A binder for this site on the EthD domain-containing protein from Lyophyllaceae faced a mixed chemical problem. The surface, mostly helical with a stretch of loop, set greasy side chains among amides and charges of both signs, and covering such a surface means burying the former without stranding the latter. The starting design was a minibinder of 85 residues. All structures and binding outcomes described here came from a predictive model, not from measurement.

Target sequence: MSTPFAKDRVRLLIFMKRKEGLTREQFSRHWLDPHAKLFMSLESFKANVTKYEQLHANEAYRDAPKAMGLIAPDWDGLVHLEGESYEKLFAVFLSEEYAQIVAPDEENFIDRAKCQILPLDLAPMFERS

Starting binder: MSKEELRREYLRKLKKAREKFVKRQDEAWEWILSLNKKRDDSGDPKEREEINKMIFRIFKYMENSTDRFVEEISRIYKEYKRKLR

Predicted structure:
Amino acid sequence: MSTPFAKDRVRLLIFMKRKEGLTREQFSRHWLDPHAKLFMSLESFKANVTKYEQLHANEAYRDAPKAMGLIAPDWDGLVHLEGESYEKLFAVFLSEEYAQIVAPDEENFIDRAKCQILPLDLAPMFERS
Amino acid sequence: MSKEELRREYLRKLKKAREKFVKRQDEAWEWILSLNKKRDDSGDPKEREEINKMIFRIFKYMENSTDRFVEEISRIYKEYKRKLR
């Protein structure tokens, strides 16, 4: 049996908090469109990203962990990216087009100083269809 | 025109389009943040509803502005590629 980790792609998560003064709904709306449209318009995105998913904090359940005696983190959203290599994925964020087009947009709705990036591996352990 | 001259013209057009876009988006966001504060300070349900309508229109403006920008940079890029070939 091969290793349980998927080996065909590399993966990142990016953790985000909204900029002060915005509601969660305003953050989510802008992230879905037009921010996603801008990000996907980049030539480096088109060349280097093979999967892009947005994970939006669930407002109804975000505090449910507290009732269980667990920490409920205050992230507003996570980006999940896949690509052929980390070098190609990071090249998107290091590109001039990202700095000139996408980063200024992010400054308006994301607290970029609090963003965290986690490179990670996927082991698909169980799925019920 | 040389490949180098074509690239410089492309980058100049792109920079101009980007600067206009970023400026109009920044101005719209300043307005949204100001309206969020005014709404949060208001106890009048009718005033809060009117502010929310204004905010919605500004979001629609930004979405349309972004559509125009993406279309514009696509046209600039396609023309550049055409001239290189």

The binder met the target with two helices. The first lay against the target's Gly21 and Leu22 and the stretch from Gln100 to Phe109, while the second ran along the target's helix bearing Arg29, Pro34, Lys37 and Leu38. Each variant was made from, and compared with, the best design so far, called the parent.

The first swap was Val22 to Tyr, in the binder's first helix, where valine had rested on the target's Pro104. Predicted affinity increased greatly, and this variant became the parent. Tyrosine kept the proline contact, packed against the target's Asp105, and formed hydrogen bonds to the backbone of Ile101 and Asp105. Either the broad ring or the hydrogen bonds could have explained the gain.

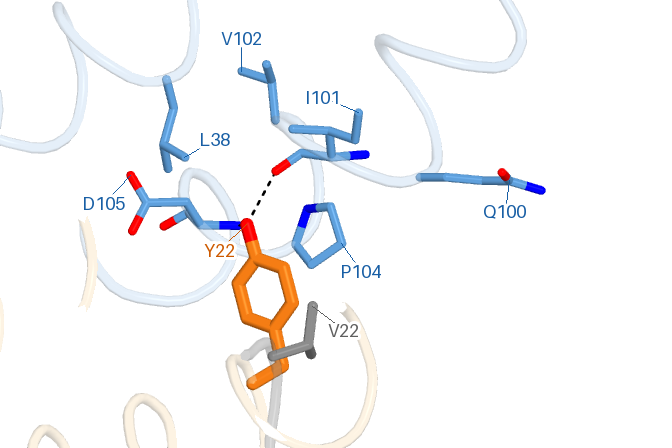
Val22 to Tyr near the target's Ile101, Pro104 and Asp105, with the old side chain gray, the new one orange and target residues blue. Here and below, any dashes link polar atoms that lie close in one sampled model; some don't hold up in repeat predictions, and the text doesn't count them.

The next variant combined Asp26 to Asn with Glu49 to Ala. Asp26, in the first helix, had hydrogen-bonded to the target's Asn108; Glu49, in the second, had no lasting contact. The pair was predicted to boost binding, and both swaps were carried forward. Asn26 kept the hydrogen bond, and Ala49 stayed clear of the target. Each swap removed a negative charge, but the contacts did not explain the gain, and neither could be credited alone.

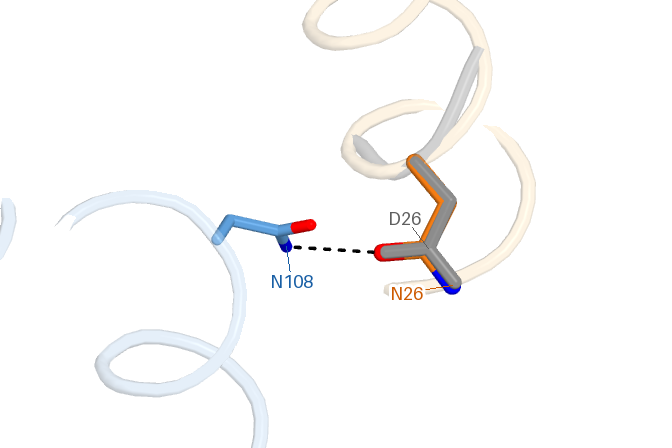
Asp26 to Asn beside the target's Asn108.

Arg68 to Leu changed a second-helix residue that had no steady partner on the target. Predicted binding was essentially unchanged, so the parent stayed. Leucine made no contact either, suggesting that the interface was indifferent to this trade of charge for grease.

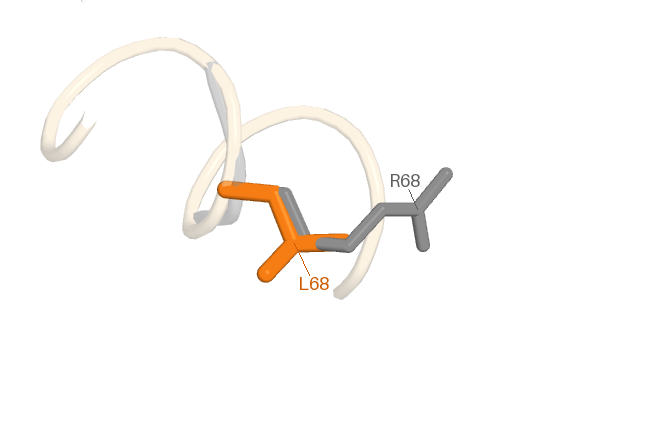
Arg68 to Leu, with no target residue near enough to draw.

Tyr22 to Asn replaced the ring that lay on the target's Ile101, Pro104 and Asp105 with a small amide. This variant was predicted to bind worse and was dropped. Asparagine only grazed the target's Gln100 and Pro104. Although it can form hydrogen bonds, it was apparently too short to reach tyrosine's backbone partners or cover the same surface.

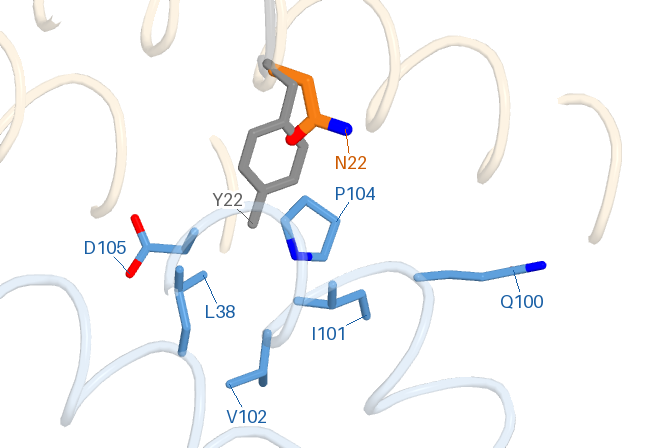
Tyr22 to Asn near the target's Gln100, Pro104 and Asp105.

Tyr22 to Ile offered the same patch a branched hydrocarbon. The swap was predicted to diminish binding, and tyrosine was retained. Isoleucine packed only on the target's Pro104, as valine had, and the binder's Arg18 lost a hydrogen bond to the target's Gln100. Hydrophobicity alone seemed insufficient without the reach of a larger side chain.

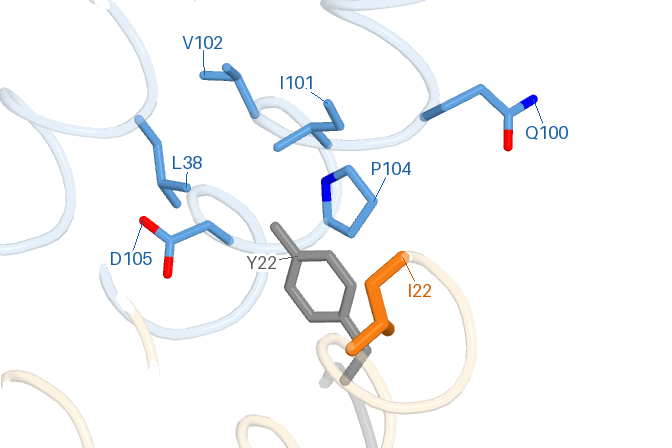
Tyr22 to Ile near the target's Ile101, Pro104 and Asp105.

In the second helix, Thr66 to Lys altered a residue nestled against the target's Pro34 and Leu38. By the model, the variant was far less likely to bind, and it was set aside. Lysine made a salt bridge with the target's Asp33 but also came close to the like charge of Lys37, which lost its salt bridge to the binder's Asp67. A long cation in this snug spot probably disturbed more than its new ion pair repaid.

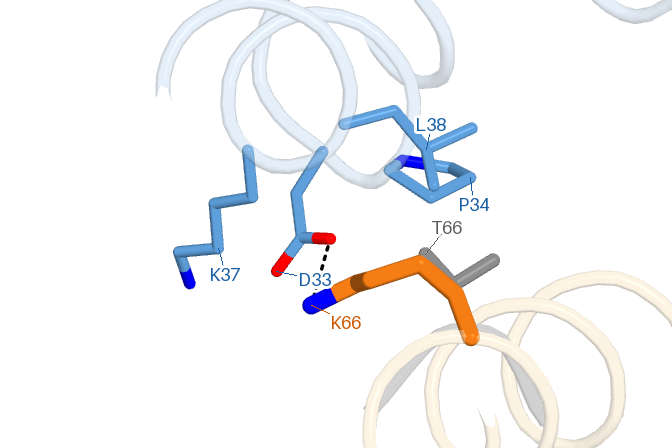
Thr66 to Lys among the target's Asp33, Pro34, Lys37 and Leu38.

Glu63 to Gln neutralized a second-helix residue that formed a salt bridge with the target's Arg29, packed on Pro34 and sat near the like-charged Asp33. Predicted affinity decreased sharply, and glutamate was kept. The binder shifted: Gln63 hydrogen-bonded through its backbone to the target's Lys37, while the binder's Arg18 and Phe21 left the target's Gln100 and Leu38, respectively. Since glutamine is nearly the same shape as glutamate, the charge had probably helped hold the binder in register.

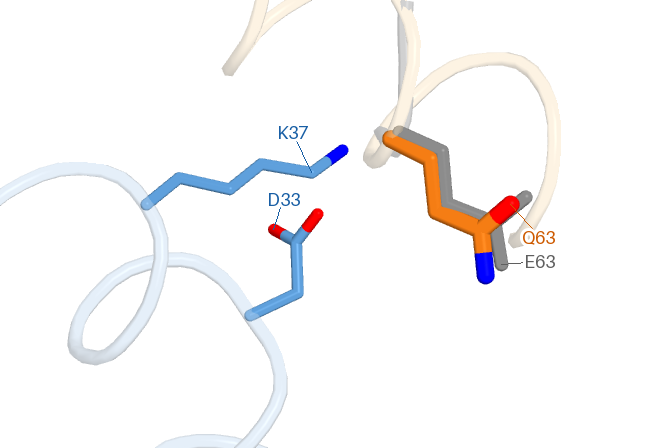
Glu63 to Gln near the target's Asp33 and Lys37, with the old binder laid onto the new pose.

Arg39 to His changed a first-helix residue that only brushed the target's Thr23 and Gln26. The variant was predicted to bind about as well as the parent and was not adopted. Histidine made no steady contact, so the arginine's glancing touch had probably contributed little.

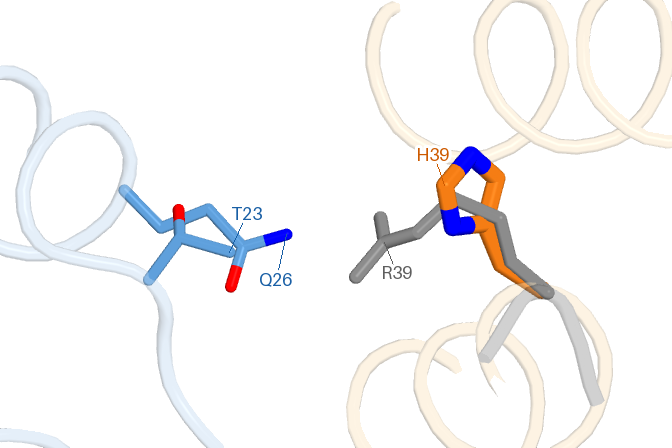
Arg39 to His near the target's Thr23 and Gln26.

Phe59 to His exchanged a second-helix ring that lay on the target's Gln26 and Arg29 for a smaller, more polar one. This was predicted to diminish binding, and the parent stood. Histidine touched the target's Arg29 and His30 but no longer Gln26, and the binder's Glu63 lost its salt bridge to Arg29. Phenylalanine may have both covered this surface and positioned the arginine for pairing.

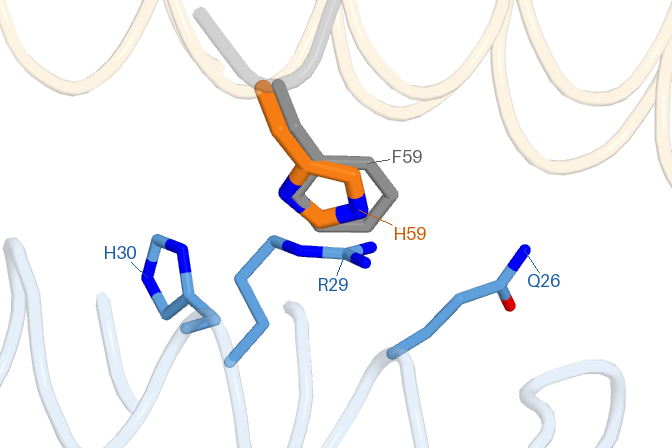
Phe59 to His beside the target's Gln26, Arg29 and His30.

Tyr22 to Phe removed just the hydroxyl from the residue that hydrogen-bonded to the backbone of the target's Ile101 and Asp105. Predicted affinity held about level, and tyrosine remained. Phenylalanine lacked those bonds but still packed on the target's Ile101, Pro104 and Asp105. Read alongside valine, asparagine and isoleucine, this suggested that the aromatic ring supplied most of the benefit. A hydrogen bond can be present without adding much, since its partners must first give up water.

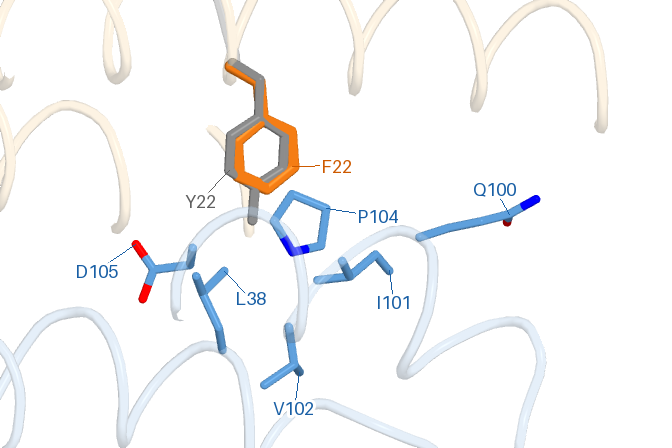
Tyr22 to Phe against the target's Ile101, Pro104 and Asp105.

Leu33 to Asn and Phe59 to Tyr were made together. The leucine, in the first helix, had packed on the target's Gly21 and Leu22, and the phenylalanine on Gln26 and Arg29. The variant was predicted to bind much worse and was discarded. In a shifted pose, Asn33 had no steady contact and Tyr59 touched only the target's Arg29. The binder's Trp29 also came away from the target's Leu22 and Phe109, and its Asn26 from Asn108. Added polarity at either nonpolar contact could have been responsible.

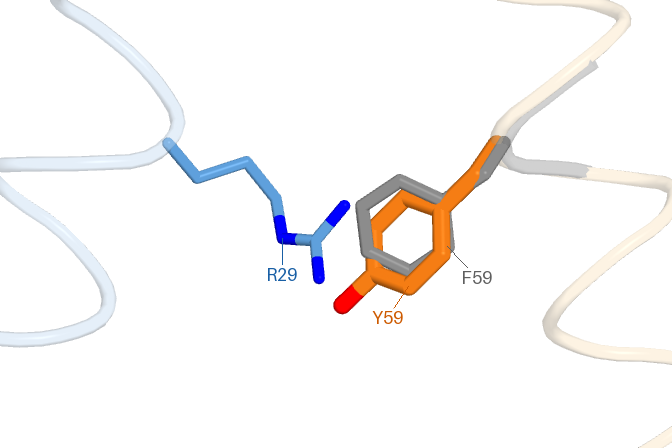
Phe59 to Tyr beside the target's Arg29, with the old binder laid onto the new pose.

Another variant joined Glu63 to Ala with Val70 to Ile. The glutamate had paired with the target's Arg29, whereas the valine, further along the second helix, lightly touched Lys37, Leu38 and Ser41. The model made binding far less likely, and neither swap was kept. The binder took a different pose, with Ile70 packed on those same residues and the backbone of Ala63 hydrogen-bonded to the target's Lys37. The resemblance to the glutamine variant pointed to the lost charge, though isoleucine's share was not isolated.

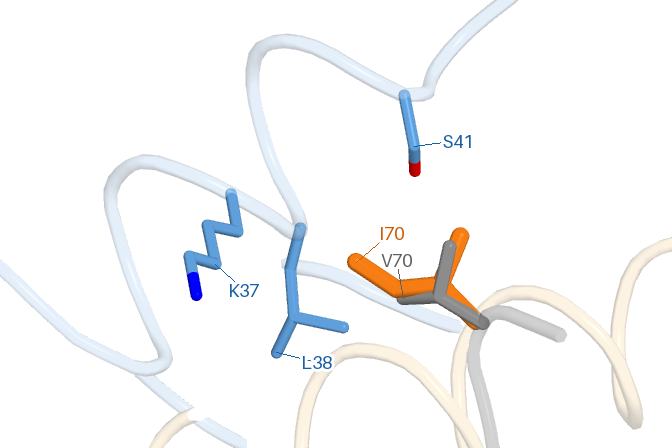
Val70 to Ile near the target's Lys37, Leu38 and Ser41.

Phe56 to Asp put a carboxylate in place of a second-helix ring that leaned on the target's Arg29. Predicted affinity increased, and this variant became the parent. Asp56 formed a salt bridge with that arginine, which stayed paired with the binder's Glu63 as well. Arginine's broad guanidinium group can serve more than one acid, and a complementary charge evidently suited this position better than a ring.

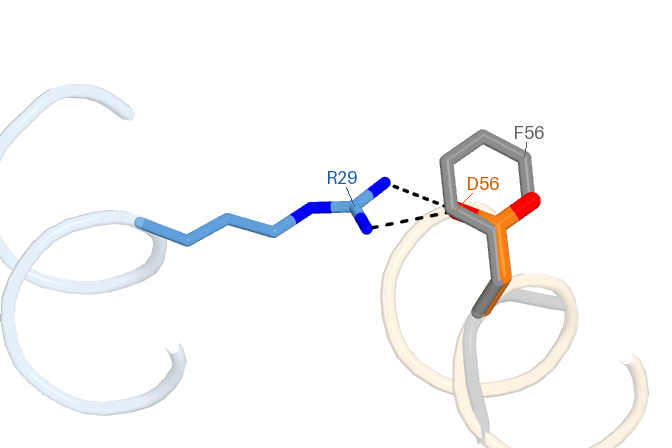
Phe56 to Asp beside the target's Arg29.

Asn36 to Ser was paired with Asp67 to Asn. In the first helix, Asn36 had hydrogen-bonded to the target's Gln26 and the backbone of Gly21; in the second, Asp67 had formed a salt bridge with the target's Lys37, close to Asp33. Together the swaps were predicted to diminish binding greatly, and both were dropped. The shorter Ser36 kept only the bond to Gln26, while Asn67 made a neutral hydrogen bond to Lys37. Losing the loop contact, the ion pair or both could have caused the fall.

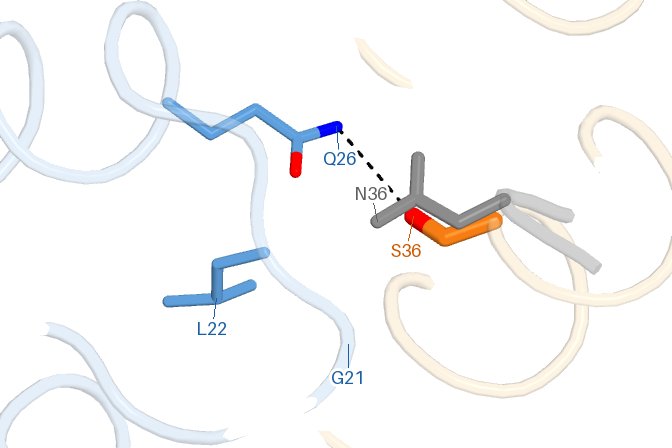
Asn36 to Ser near the target's Gly21, Leu22 and Gln26.

Leu14 to Lys added a charge at a first-helix position with no lasting target contact. The variant was about as likely to bind, by the model, and the parent was retained. Lysine found no partner either, consistent with a position outside the working interface.

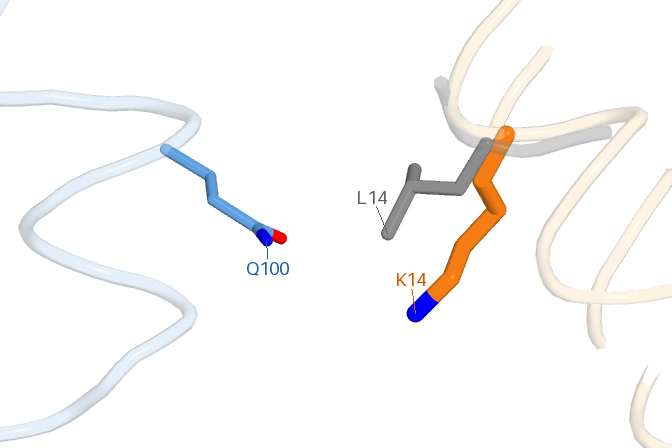
Leu14 to Lys, with the target's Gln100 nearby.

Tyr77 to Asp replaced a ring, late in the second helix, that rested on the target's Glu43. Predicted binding hardly moved, and the swap was not taken up. Aspartate sat near the like charge of that glutamate without evident cost, perhaps because water screened the charges at this edge of the site.

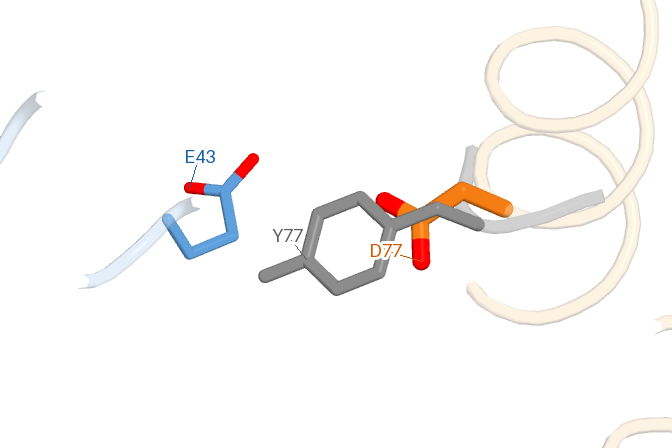
Tyr77 to Asp near the target's Glu43.

Ile32 to Val trimmed a first-helix residue that skimmed the target's Leu22 and Gln26. Predicted affinity stayed much the same, leaving the parent in place. Valine touched the same residues just as lightly, so the extra carbon had apparently done little.

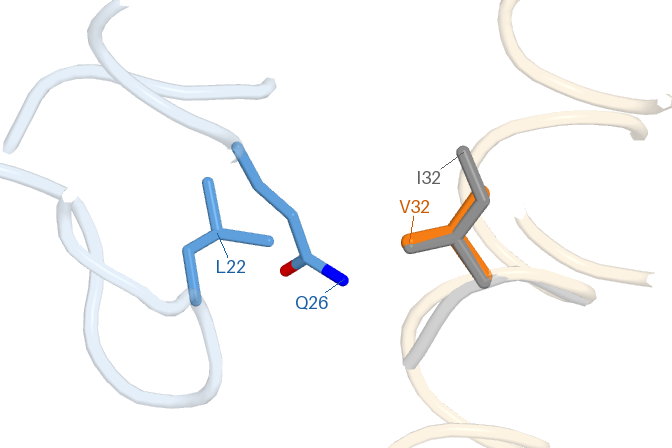
Ile32 to Val near the target's Leu22 and Gln26.

The best design overall carried Val22 to Tyr, Asp26 to Asn, Glu49 to Ala and Phe56 to Asp. It was predicted to bind far better than the starting design, and its interface was modelled with confidence.

Final binder: MSKEELRREYLRKLKKAREKFYKRQNEAWEWILSLNKKRDDSGDPKERAEINKMIDRIFKYMENSTDRFVEEISRIYKEYKRKLR

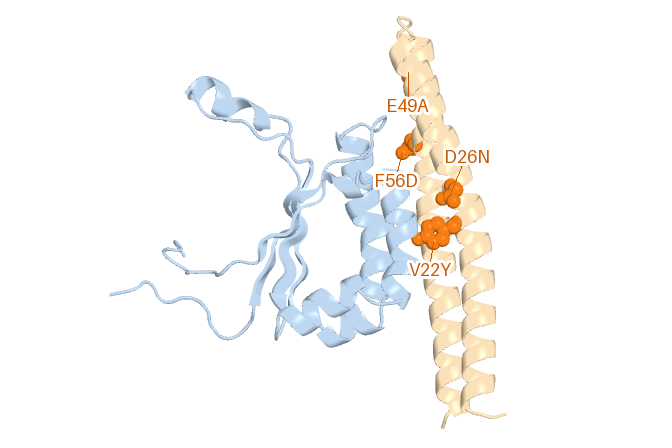
The final complex, with the target pale blue, the binder pale orange and the side chains that differ from the start as orange spheres.

For this target, the predictions favored an aromatic ring, tyrosine or phenylalanine, at binder position 22, spread over the target's Ile101, Pro104 and Asp105. Around the target's Arg29, they favored acids at binder positions 56 and 63, with phenylalanine rather than histidine at 59. Position 66 was better served by compact threonine than by lysine against the target's Pro34 and Leu38.

Support for the binder's Asn26, Ala49, Leu33, Asn36 and Asp67 came only from paired swaps, but the predictions favored keeping them. The binder's Trp29 and Phe21 covered nonpolar target surface in the best design and were never varied, while positions 14, 32, 39, 68 and 77 tolerated the swaps tried. The changes to avoid, by the model, were a small or nonaromatic side chain at 22, loss of the negative charge at 63, and a long cation at 66 beside the target's Lys37.